The target was an AMP-binding enzyme from Streptomyces, possibly represented here by a single domain.

Target sequence: MHYLGRTDRQVKVGGVRIELGEIEAALSRHPRIESCAVCVSDDAGRAELVAHYVASEELRTDDLRDHLVAALPADMVPKRWVRLAALPLTGNGKVDHRSLPGRQDRAAAP

Starting minibinder sequence: GPINSVFDLLVYLSEFALDFKKENPEYISSKILNKIASKIYAMIYEDDVEESKNYEEAYEKYKPKLEARLKKAVEAAKAQ

Predicted structure:
Amino acid sequence: MHYLGRTDRQVKVGGVRIELGEIEAALSRHPRIESCAVCVSDDAGRAELVAHYVASEELRTDDLRDHLVAALPADMVPKRWVRLAALPLTGNGKVDHRSLPGRQDRAAAP
Amino acid sequence: GPINSVFDLLVYLSEFALDFKKENPEYISSKILNKIASKIYAMIYEDDVEESKNYEEAYEKYKPKLEARLKKAVEAAKAQ
Repeated sequence: MHYLGRTDRQVKVGGVRIELGEIEAALSRHPRIESCAVCVSDDAGRAELVAHYVASEELRTDDLRDHLVAALPADMVPKRWVRLAALPLTGNGKVDHRSLPGRQDRAAAP
Repeated sequence: GPINSVFDLLVYLSEFALDFKKENPEYISSKILNKIASKIYAMIYEDDVEESKNYEEAYEKYKPKLEARLKKAVEAAKAQ
């Protein structure tokens, strides 16, 4: 029996089932992304994807979106992007997704 | 802007750290920045900031600690 391990982070956004880990894997392949975590937040009553990332240099959000569009369906491309100096971690070194709500001021567009 | 959560606190501290790196590019790599910021985040989680909800006071408490660690990293890099 083969188990396709469902991650603990499958979510439903706009009626589409989305695997957050798949988005994170695609984003991690970007040469300037050192780490990332994707979550779902509530923006004006709508569920939306938010990418938090640590990068080796400043990046344009359009470049990050273009990177993902080449590998993922449009429904899986995050609309909001937050650069951090580090991701919050749990005591066992895993990303603490509970500490990454989709907190945004009204889209601090760079 | 107002700091209304631990996440807001982390975002504002990250902005400070990223600005500091921008001003010290030859001494602060992204890896060093990540290590220092992670240590500050760990201190915040060990503190009672979420229980007290005094996020702005926490920013004023932790920003100098973050800055001190960044300055030490610059001095260490210069001493090589």

All structures, and the effect of every mutation, were computed by structure prediction rather than measured.

The first variant, Leu33→Tyr in helix 2 of the binder, ranked far worse than the starting design. Leu33 had packed against Ala85 in a target loop, whereas with tyrosine the complex could not be modelled reliably. The larger, rigid ring probably did not fit the space that leucine filled, and the starting design remained the running best.

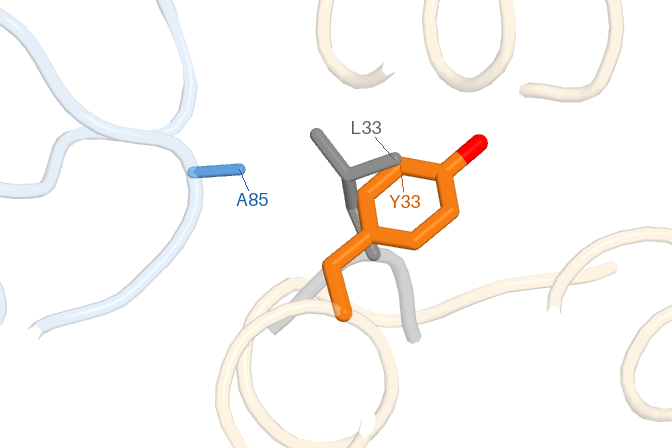
Leu33→Tyr beside target Ala85, with the old side chain in gray, the new one in orange and target residues in blue. Each close-up shows one of several predicted models, with close polar atoms joined by dashes; some don't hold up in repeat predictions, and the text doesn't count them.

Tyr41→Phe, farther along helix 2, increased predicted affinity. Tyrosine had lain against target Ala86 and Leu87, and phenylalanine retained only the Ala86 contact, so added packing did not explain the gain. The tyrosine hydroxyl had made no hydrogen bond to the target, and removing it may have suited this nonpolar stretch of loop. The variant became the running best.

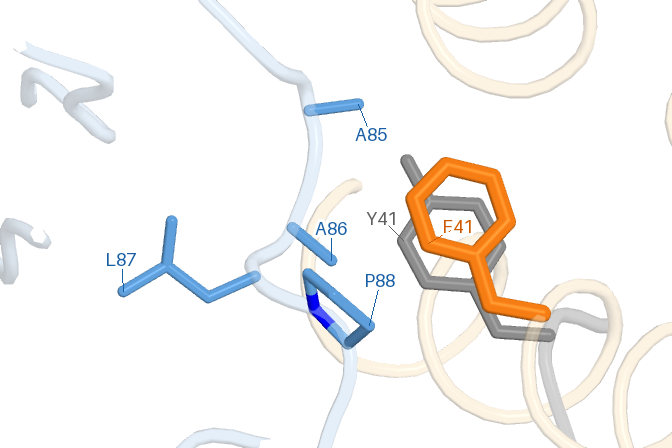
Tyr41→Phe with target Ala85, Ala86, Leu87 and Pro88.

In helix 1, Val6→Tyr was favored by the calculation. Valine had made no consistent contact with the target, but tyrosine reached Ser99 in a target helix and packed against it. The longer side chain appeared to extend the interface onto surface that valine could not cover. Tyr6 was carried forward with Phe41.

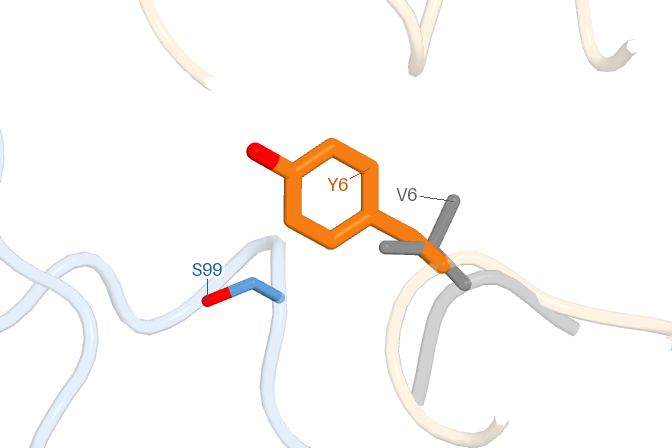
Val6→Tyr with target Ser99.

Ala17→Val, also in helix 1, was predicted to destabilize the complex severely. Alanine had only grazed target Ala85. Valine packed against it, but binder Leu33 lost its own contact with Ala85, and binder Asn34 lost its hydrogen bond to that residue's backbone. The added bulk seemed to hold the target loop away from helix 2, and Ala17 was retained.

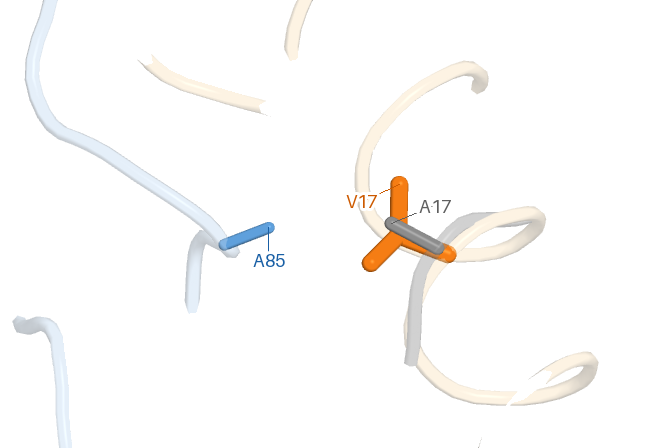
Ala17→Val with target Ala85.

Glu50→Asp, in a binder loop, left the ranking essentially unchanged. Glutamate had made marginal contact with target Arg98, and the shorter aspartate had no persistent partner. That peripheral contact probably contributed little despite the opposite charges, and the mutation was not adopted.

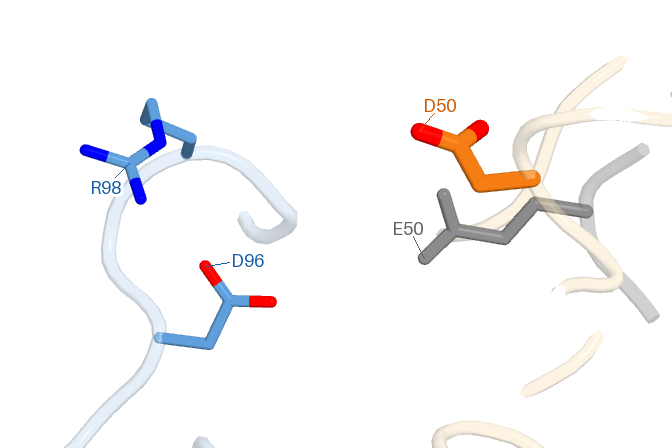
Glu50→Asp with target Asp96 and Arg98.

Predicted affinity fell sharply with Ser14→Asn in helix 1. Serine had packed against target Leu84 and Ala85 and hydrogen-bonded to the Ala85 backbone. Asparagine kept these interactions and added a hydrogen bond to the Ala86 backbone, but the binder shifted on the target. Binder Leu18 gained contact with Leu84 and Ala85, and Phe41 with Pro88, while binder Phe7 lost Val82 and Ala37 lost Ala85. The extra hydrogen bond apparently did not compensate for repositioning the helices around a larger side chain, and Ser14 was kept.

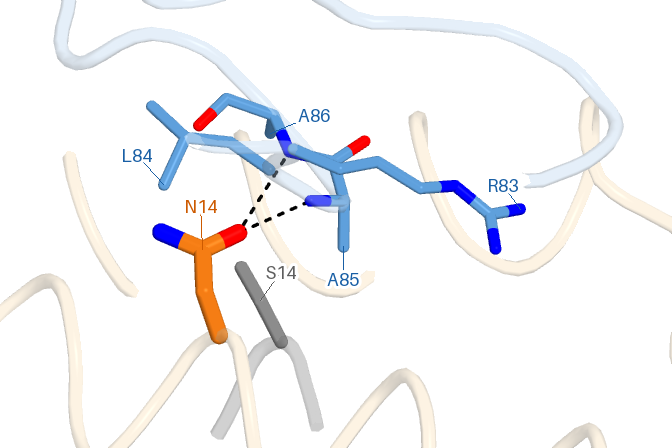
Ser14→Asn with target Arg83, Leu84, Ala85 and Ala86.

Lys71→Gln in helix 3 ranked about level with the running best. Neither side chain engaged the target consistently, which probably explained why removing the positive charge mattered little. The running best was unchanged.

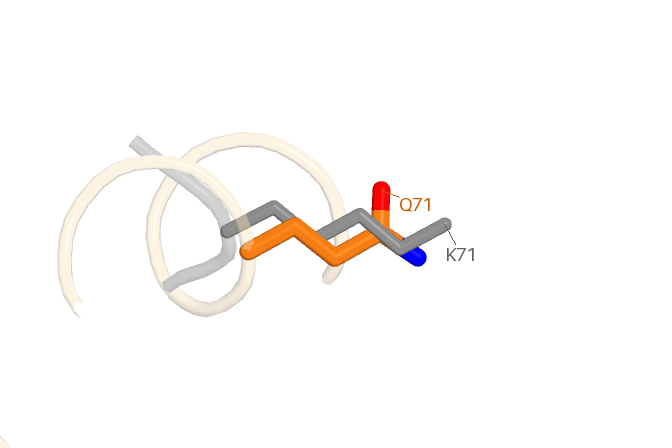
Lys71→Gln, with no target residue near enough to be drawn.

The calculation strongly disfavored Ala37→Leu in helix 2. Alanine had rested against target Ala85, and the leucine variant yielded no dependable binding arrangement. Close contact between methyl side chains implies a narrow gap, and leucine was likely too long for it. The mutation was discarded.

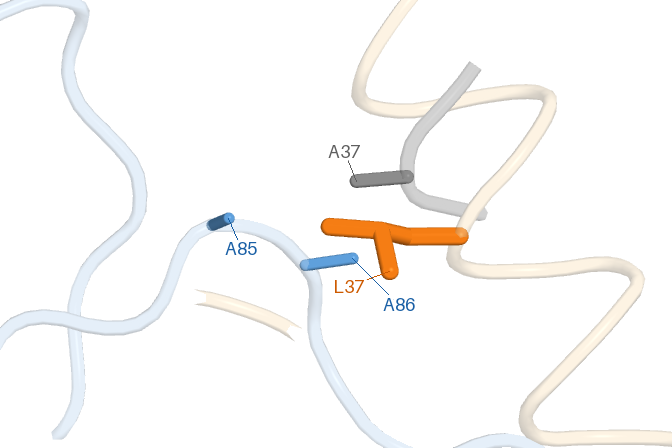
Ala37→Leu with target Ala85 and Ala86.

Val11→Thr in helix 1 ranked worse. Valine had lightly touched target Val82 and Leu84, and threonine kept only the slight contact with Leu84. Because the two side chains are similar in shape, the loss may have come from placing a hydroxyl in place of a methyl group beside a hydrophobic surface. Val11 was retained.

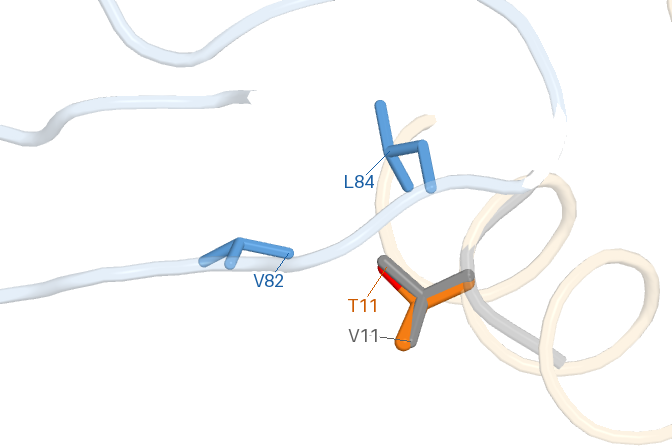
Val11→Thr with target Val82 and Leu84.

At the neighboring position, Leu10→Arg caused a large decrease in predicted affinity. Leucine had packed against the ring of target Pro88, whereas the arginine variant could not be placed on the target with confidence. A long, charged side chain was presumably a poor match for this nonpolar contact, and leucine stayed.

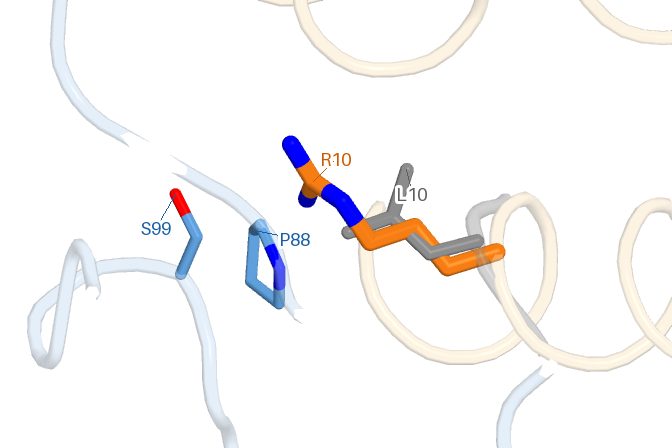
Leu10→Arg with target Pro88 and Ser99.

Asn34→Tyr in helix 2 ranked far below the running best. Asparagine had hydrogen-bonded to the backbone of target Ala85. Tyrosine instead packed against target Val54 and Ala86, and binder Leu33 lost its contact with Ala85. The new packing appeared not to replace a polar interaction that helped position the loop, so Asn34 was kept.

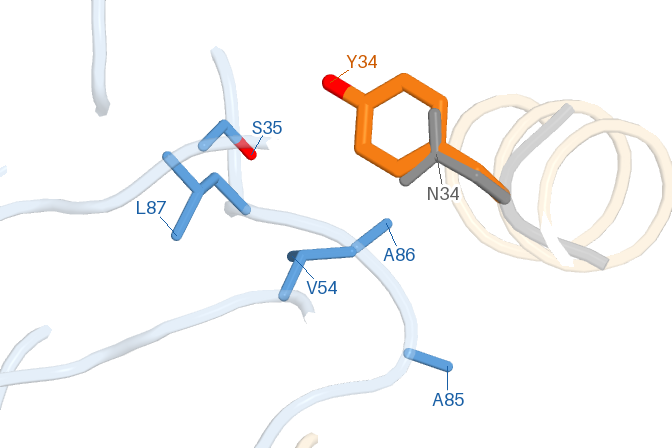
Asn34→Tyr with target Ser35, Val54, Ala85, Ala86 and Leu87.

Ala37→Val had little effect on predicted affinity. Valine preserved the contact with target Ala85 and added Ala86, while binder Leu18 gained contact with Ala85 and Phe41 with Pro88. Taken with the leucine variant, this suggested that the site could accept a compact branched side chain but not a longer one. The additional contacts brought no evident advantage, and Ala37 remained in the running best.

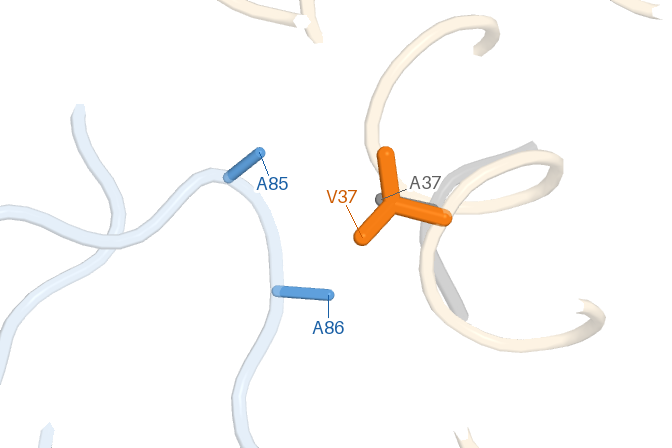
Ala37→Val with target Ala85 and Ala86.

Phe41→Met was disfavored. Both side chains packed against target Ala86, so a change of partner did not account for the result. A flat, rigid ring may have covered the loop more effectively than the flexible methionine chain. Phe41 was retained.

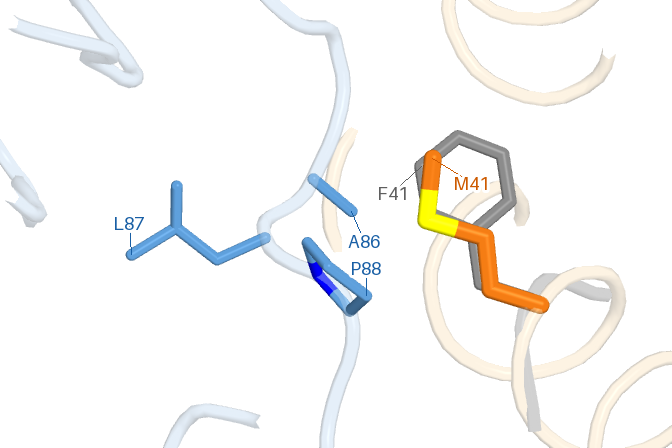
Phe41→Met with target Ala86, Leu87 and Pro88.

Phe7→Tyr in helix 1 was predicted to stabilize the complex. Phenylalanine had packed against target His52, Val82, Leu100 and Pro101. Tyrosine kept all of these except Val82 and formed a hydrogen bond to His52, which lies in a strand. Elsewhere, binder Tyr45 lost contact with target Asp96. The new hydrogen bond probably outweighed these losses: unlike the hydroxyl at position 41, this one had a partner on the target. The variant, carrying Tyr7 together with Tyr6 and Phe41, became the running best.

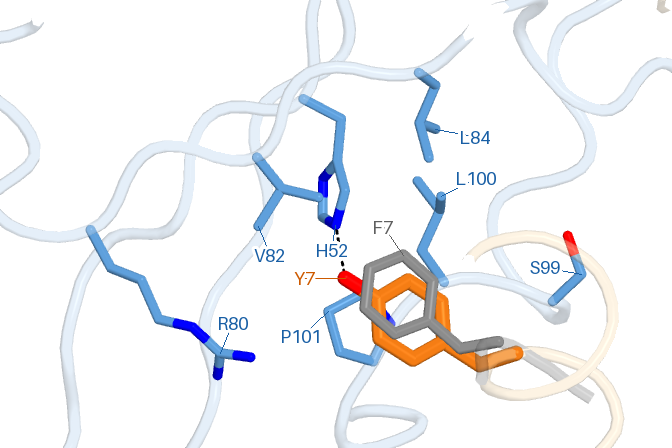
Phe7→Tyr with target residues including His52, Val82, Leu100 and Pro101.

The ranking was insensitive to Gly1→Ser at the binder's N-terminus. Neither residue formed a lasting contact with the target, consistent with a position outside the interface. The mutation was not carried forward.

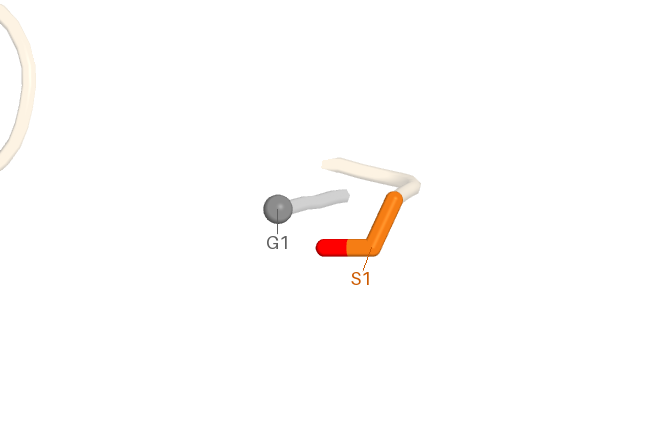
Gly1→Ser, with no target residue close enough to be shown.

Phe41→Ala decreased predicted affinity. Packing against target Ala86 dwindled to a slight touch, and binder Asn34 lost its hydrogen bond to the Ala85 backbone. New interactions appeared elsewhere: a salt bridge from binder Lys21 to target Glu58, a hydrogen bond from binder Ser30 to target Arg83, and packing of binder Lys31 against target Ser56. These apparently did not make up for removing the ring, and phenylalanine remained the best-ranked residue tested at this position.

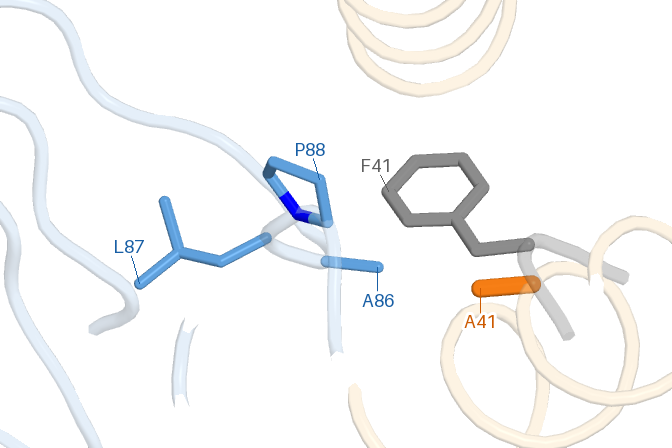
Phe41→Ala with target Ala86, Leu87 and Pro88.

The best design overall combined Val6→Tyr, Phe7→Tyr and Tyr41→Phe. It ranked far better than the starting design, and its interface was predicted with confidence.

Final sequence: GPINSYYDLLVYLSEFALDFKKENPEYISSKILNKIASKIFAMIYEDDVEESKNYEEAYEKYKPKLEARLKKAVEAAKAQ

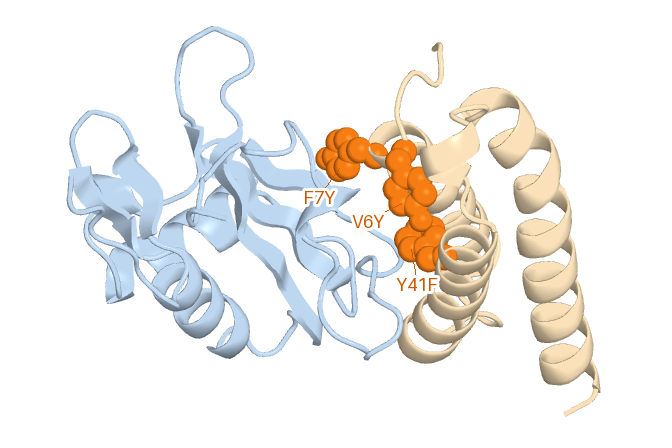
The whole final complex, with the target in pale blue, the binder in pale orange and the side chains that differ from the start as orange spheres.

The predictions favored a binder whose first two helices fitted closely around the target loop from Leu84 to Pro88, with Ala85 at the center. Binder Ser14 and Asn34 supplied hydrogen bonds to the Ala85 backbone, and both were preferred to the larger replacements tested. Nonpolar side chains of limited size suited the surrounding positions: alanine at 17, leucine at 33, and alanine or valine at 37. Leu10 against target Pro88 and Val11 near target Val82 and Leu84 were preferred to charged or polar alternatives. Binder Leu18 on target Arg83, Tyr45 on target Thr90, and Ser30, which hydrogen-bonded to target Glu34 and packed against Ser56, completed the modelled interface but were not varied.

Aromatic side chains were favored on the flanks of this core: tyrosine at 6 to reach target Ser99, tyrosine at 7 to pack against Leu100 and Pro101 and hydrogen-bond to His52, and phenylalanine at 41 to cover Ala86. The mutations at binder positions 1, 50 and 71 made little difference. The calculations argued against crowding Ala85, putting polar groups on nonpolar patches without a partner, and gaining new contacts at the expense of the existing fit around the loop.